Swapping side chains on a minibinder for a peptidase A2 domain

The surface this binder covers is an arginine-rich patch of strands and loops, with a short helix at one edge, on the Peptidase A2 domain-containing protein of a Poribacteria bacterium. All structures and outcomes here are computed, and none has been checked by experiment.

Target sequence: MLTFRYSRGEYPPAPYITLEITPSGRRRKPIRRRAKLDTGASLTVIPDTLPGRWRIDSVGTATLRAYNGQKSRRPVYVVDVIIGSKRFQDVSVTVAPRRNILLGRDILNQLRITLDGPLQIIDIHDV

Starting binder, 80 residues: NEDDDLPEELIIEAVKYPNPQNPTEEIINIVIMTDDAVYEILIENDKGTVKASVQKADGTVEDLTVTVEEFELIKSLIPQ

The two are predicted to dock like this:
Amino acid sequence: MLTFRYSRGEYPPAPYITLEITPSGRRRKPIRRRAKLDTGASLTVIPDTLPGRWRIDSVGTATLRAYNGQKSRRPVYVVDVIIGSKRFQDVSVTVAPRRNILLGRDILNQLRITLDGPLQIIDIHDV
Amino acid sequence: NEDDDLPEELIIEAVKYPNPQNPTEEIINIVIMTDDAVYEILIENDKGTVKASVQKADGTVEDLTVTVEEFELIKSLIPQ
């Protein structure tokens, strides 16, 4: 089990965790990044600067629907995500102009998570 | 044969905002990310008493000593 605290870098405080991420199928040291938990997101989103930094090519595109109903096509990349001792292999992710990862239901549905609002802590039980 | 020989990034995100429990004072939050580490630093002034802490990526929290003068200097460096 890992325990994290809500981030007070925004108000109201939001549930962030720390994880490691690396391109799938490559022998490279994973990088450590923080990720916001977002049950409203279908796909995990990574910073759009990472594919260029990793020098990886997209494997396709995904259509994302914005809040206002507008559609956009975004490239898809394949990464491994590591949370504690648990490794999620071959995760299809898209990109956005952000510095933090947005952790979506593609990963969240594979975890047992407790969000304790009064204590402002996050427990991830199966890692 | 490894693809990751690029320079390590250093990412610093800093914000300041009114303390919800004492709106005449501000809270400073700083996130520092490298490839190997994530730190979140919280600094708050509660009625002239400055409290600061660092949360590390493993969830541990360490207290920091920050003077009022240091708090005001750090606050002056953060854009509106």

Every swap is in the binder, and residues of the target are marked as such. Each mutant is made from, and compared with, the current lead, which at first is the starting binder.

How would E8→F/I27→V/Q55→N change the interaction with the target? It is predicted to weaken it. Loop residue E8 and strand residue I27 graze target R53 and R8, respectively, while their replacements make no lasting contact. The shorter N55 rests against target F4 instead of R5, and binder D36 loses its backbone hydrogen bond to target R32. No single swap can be blamed.

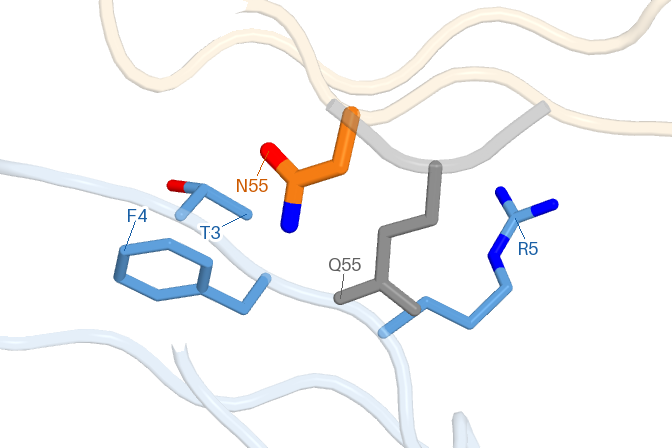
Q55→N near target T3, F4 and R5, with the old binder laid onto the new pose; the old side chain is gray, the new one orange and the target's residues blue. These views use one predicted model apiece and draw its polar contacts as dashes; a bond that most other predictions lack is treated as absent in the text.

True or false: the I11→W/N29→Y mutant binds less tightly than the current lead. True; predicted binding is far weaker. I11, on the first strand, lies against target R99, and N29, on the second, against target R8 and G9. The mutant cannot be placed reliably, perhaps because one or both rings are too bulky.

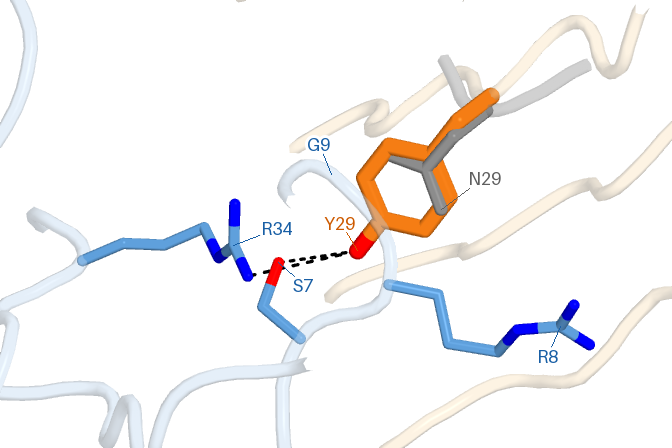
N29→Y beside target S7, R8, G9 and R34.

What happens to binding in the E13→V mutant? It is expected to fall sharply. On the first strand, E13 leans on target R99 and hydrogen-bonds to target N100. Valine is shorter and cannot make that bond, which may be why no dependable pose emerges.

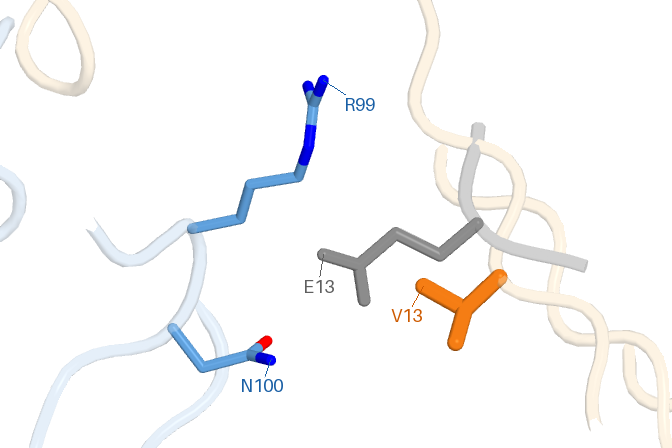
E13→V near target R99 and N100, with the mutant laid onto the earlier design's pose.

How would V38→Q affect the interaction? The prediction is that it weakens it. V38, on the third strand, nestles among target T18, R32 and R33. Glutamine trades that packing for a hydrogen bond to target T18, while binder T34 and D36 lose backbone hydrogen bonds and E40 loses its salt bridge. Despite new contacts from binder Y17 and N29, a compact nonpolar side chain seems the better fit.

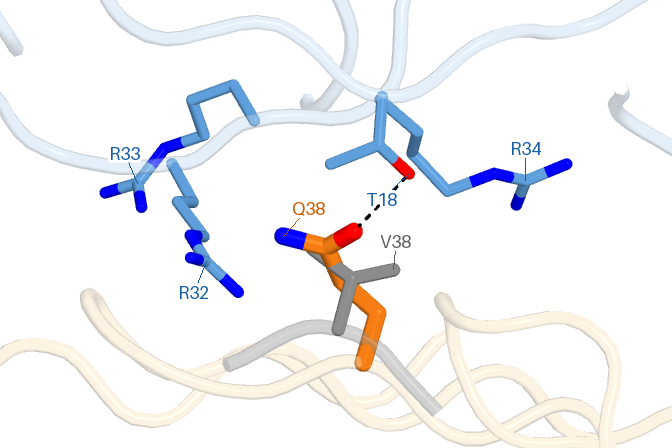
V38→Q among target T18, R32, R33 and R34.

True or false: D35→F loosens binding. True, in the prediction. Loop residue D35 touches target I31, pairs backbones with target R32 and forms salt bridges with target R33 and R53. Phenylalanine keeps only a backbone hydrogen bond to target R32. The binder's N-terminal tail gains contacts, but these apparently cannot make up for removing an acid from between two arginines.

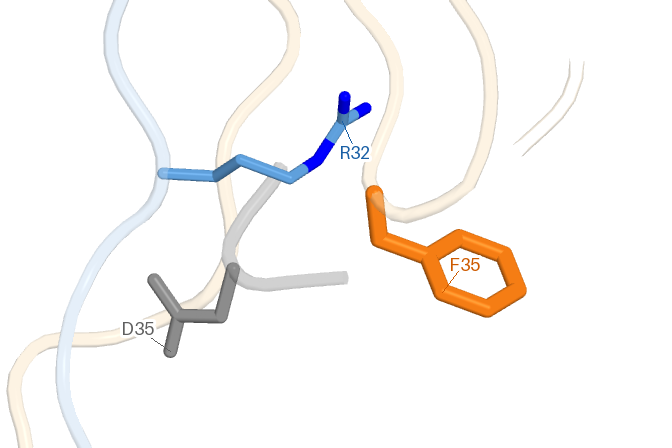
D35→F beside target R32, with the old binder laid onto the new pose.

What happens to binding with E40→Y? Modelled binding drops steeply. From the third strand, E40 hydrogen-bonds to target S7 and the backbone of target R8, and forms a salt bridge with target R34. An uncharged ring probably cannot serve this polar cluster, and the mutant's position on the target is uncertain.

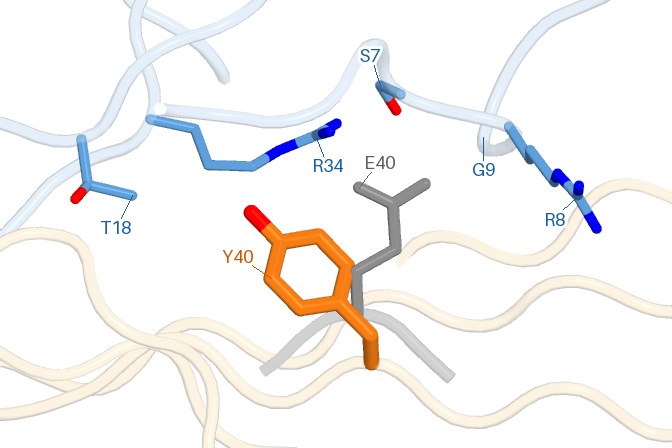
E40→Y with target S7, R8, G9, T18 and R34.

How would E9→P change the interaction? It is predicted to weaken it greatly, leaving no trustworthy pose. E9, in the loop before the first strand, makes salt bridges with target R33 and R53. Proline removes the charge and also constrains the backbone, and either could be the cause.

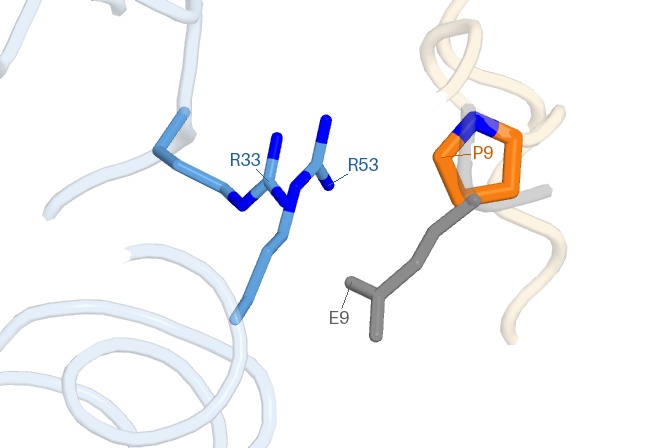
E9→P near target R33 and R53.

True or false: the E8→K mutant binds less tightly than the current lead. False; computed binding is roughly equal, and the lead stays. E8 only brushes target R53, and lysine finds no regular partner. Reversing the charge probably matters little so far out on the rim.

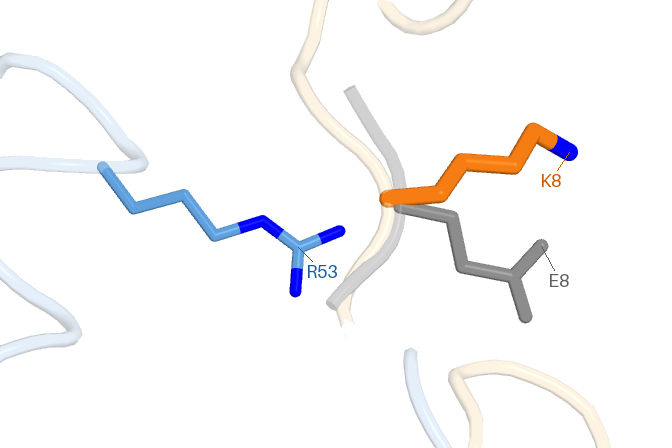
E8→K near target R53.

What does E40→M do to binding? It is expected to lower it sharply. Methionine has a similar reach to glutamate and still lies against target R34, but the salt bridge and the hydrogen bonds to target S7 and R8 vanish. This suggests that the carboxylate matters beyond filling the space.

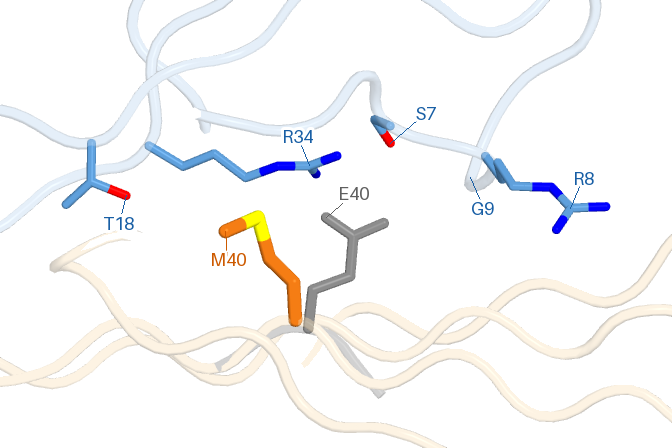
E40→M with target S7, R8, G9, T18 and R34.

How would T34→Y alter the interaction? In the model it weakens it severely, and the binder has no clear placement. T34 ends the second strand and hydrogen-bonds to target R33 through its backbone. Tyrosine has the same backbone atoms, so the contact alone does not explain the loss; the ring may disturb the local shape.

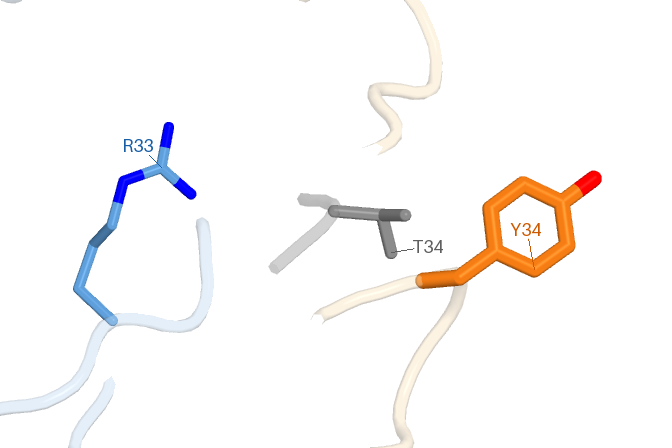
T34→Y beside target R33.

True or false: E2→D/E13→R reduces binding. True, and the predicted loss is large, with no reliable pose. E2, in the tail, has no lasting target contact, whereas E13 meets target R99 and N100. Placing one arginine against another is the likelier culprit, given the valine result at 13, though the swaps are not separated here.

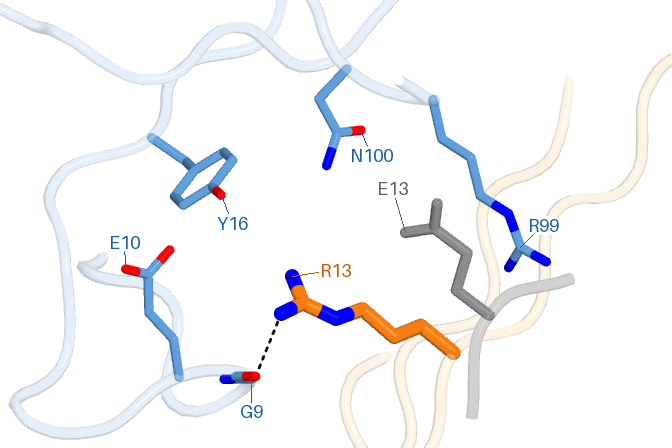
E13→R near target G9, E10, Y16, R99 and N100.

What happens to binding in the Y17→F/A37→S mutant? It is predicted to fall a long way, and the pose becomes uncertain. Y17, on the first strand, lies on target R8 and hydrogen-bonds to its backbone, while A37, on the third, skims target R32. Losing the tyrosine hydroxyl is a plausible cause, but the serine may contribute.

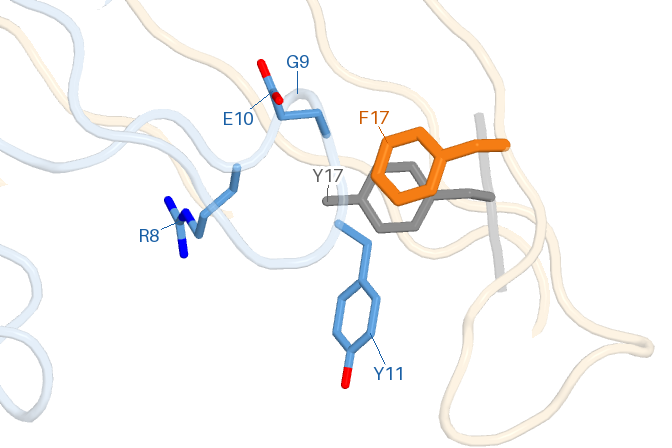
Y17→F beside target R8, G9, E10 and Y11.

How would A37→F change the interaction? It is predicted to strengthen it, and this mutant becomes the current lead. Like alanine, the ring only skims target R32, so the effect may be indirect. In the tail, binder E2 now meets target R28 and hydrogen-bonds to the backbone of target K29, and binder D5 forms a salt bridge with target R28. Binder E9 gives up both its salt bridges, which therefore seem dispensable.

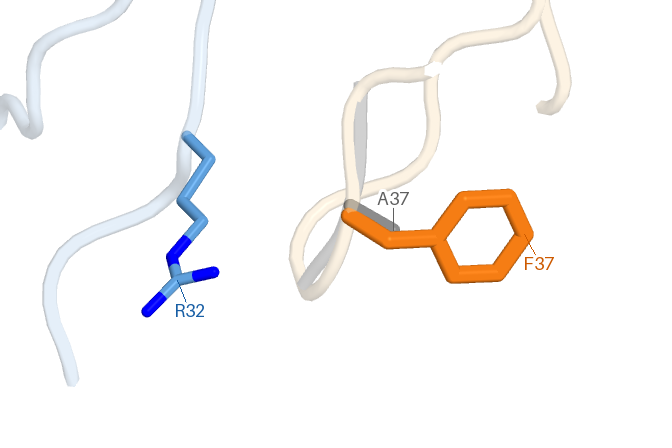
A37→F near target R32.

True or false: E40→L binds less tightly than this new lead. True; modelled binding is much weaker, with no convincing pose. In this lead, E40 still hydrogen-bonds to target S7 and pairs with the charge of target R34. Nonpolar leucine can do neither, which probably accounts for the loss.

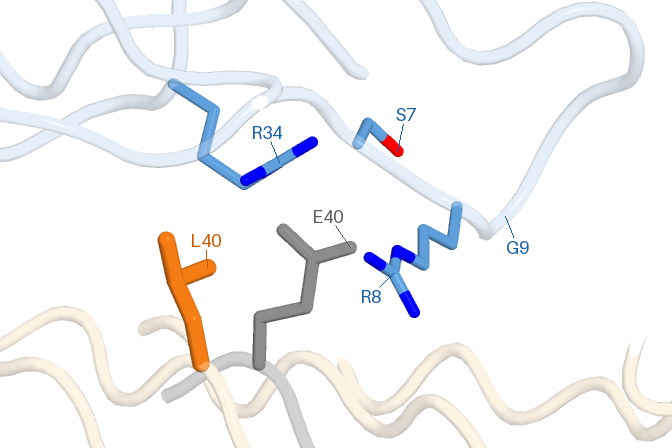
E40→L with target S7, R8, G9 and R34.

What happens to binding with E40→F? It is expected to drop heavily, again without a reliable placement. Phenylalanine offers no hydrogen bond to target S7 and no negative charge for target R34. Aromatic and aliphatic replacements fare alike, pointing to the missing acid as the shared problem.

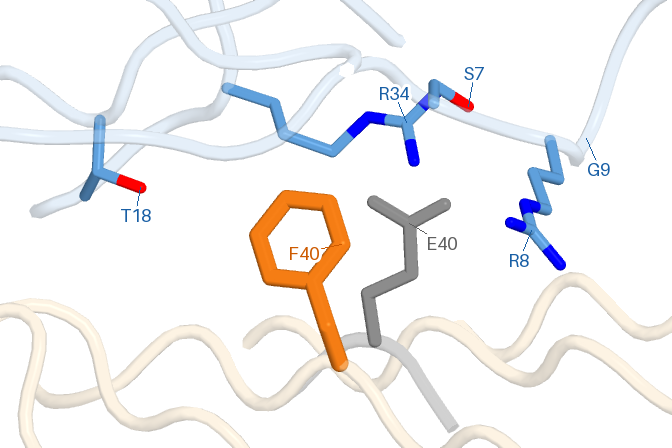
E40→F with target S7, R8, G9, T18 and R34.

How would L42→I affect the interaction? The prediction shows little change, so the lead is kept. Both isomers rest against target R8 from the third strand, and either seems adequate there. Binder E40 regains its hydrogen bond to the backbone of target R8, while binder S53 loses one to target R5.

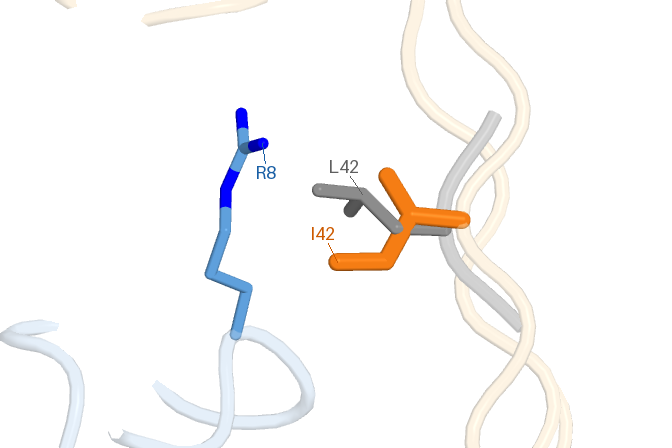
L42→I against target R8.

True or false: the E2→D/A57→V mutant binds less tightly than the current lead. False; it is predicted to bind more tightly, and both swaps carry forward. The shorter D2 loses the hydrogen bond to target K29 and merely grazes target R27 and R28. In its loop, V57 meets target T18 and R32 as alanine does, perhaps filling the space better. Binder E13 also gains a salt bridge with target R34.

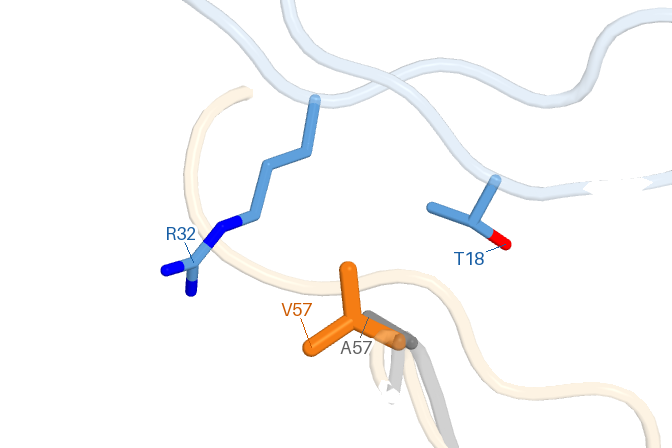
A57→V beside target T18 and R32.

What happens to binding with D2→E? Computed binding goes up, giving a new lead. Glutamate, presumably through its extra reach, lies against target R28 and K29 and restores the hydrogen bond to the latter's backbone. Binder N1, D5 and Y17 gain contacts too. With position 2 restored, only V57 separates this design from the A37→F lead, so valine appears responsible for the previous gain.

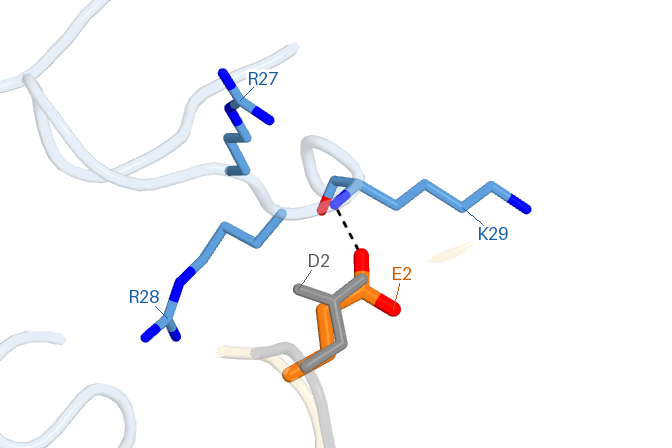
D2→E near target R27, R28 and K29.

How would F37→T/K47→G/V57→Q change the interaction? It is predicted to strengthen it, and all three swaps are kept. Positions 37 and 47 have no lasting target contact before or after, and Q57 meets target T18 and R32 just as valine does. Binder N1 loses a backbone hydrogen bond, and E13 its bridge to target R34. The contacts do not explain the gain, and no one swap can take the credit.

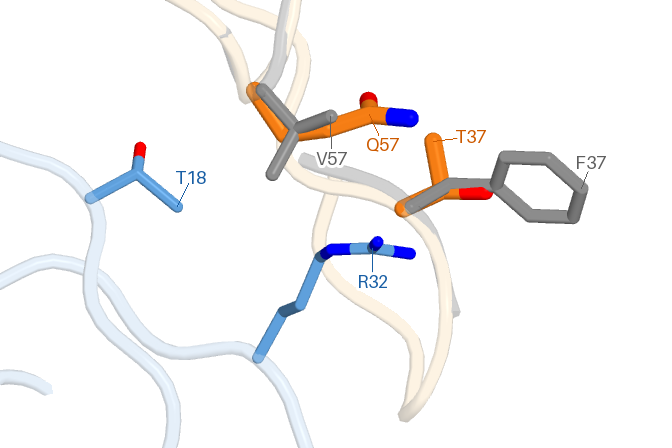
V57→Q and F37→T, with target T18 and R32.

This mutant is the best design overall. It differs from the start by A37→T/K47→G/A57→Q, has a confidently modelled interface and is predicted to bind far better.

Final binder: NEDDDLPEELIIEAVKYPNPQNPTEEIINIVIMTDDTVYEILIENDGGTVKASVQKQDGTVEDLTVTVEEFELIKSLIPQ

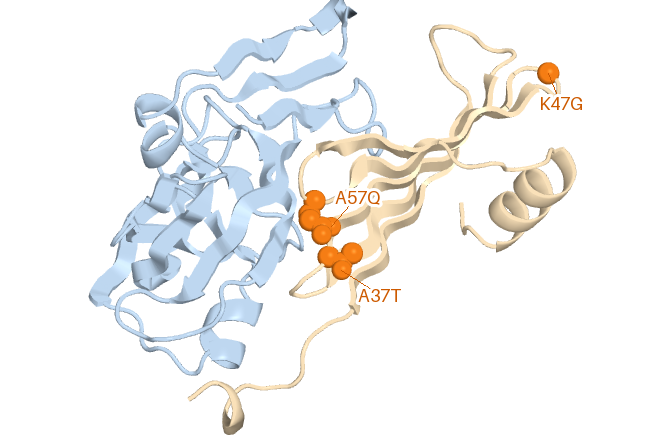
The whole final complex, with the target pale blue, the binder pale orange and the side chains that differ from the start as orange spheres.

For this target, the predictions favor acids facing its arginines: binder E40 at target S7 and R34, D35 between target R33 and R53, and E13 at target R99. In the tail, E2 is preferred to the shorter aspartate beside target R28 and K29. They also favor a compact valine at 38, leucine or isoleucine at 42 against target R8, and valine over alanine at 57, where the best design has glutamine. Binder residues 34 to 36 hold target R32 and R33 through backbone hydrogen bonds, and Y17 is probably worth keeping for its bond to target R8.

The predictions argue against uncharged replacements for the acids at 13, 35 and 40, proline at 9, tyrosine at 34, and large rings at 11 and 29 together. Positions 8 and 37, which have little contact with the target, appear to leave more room for variation.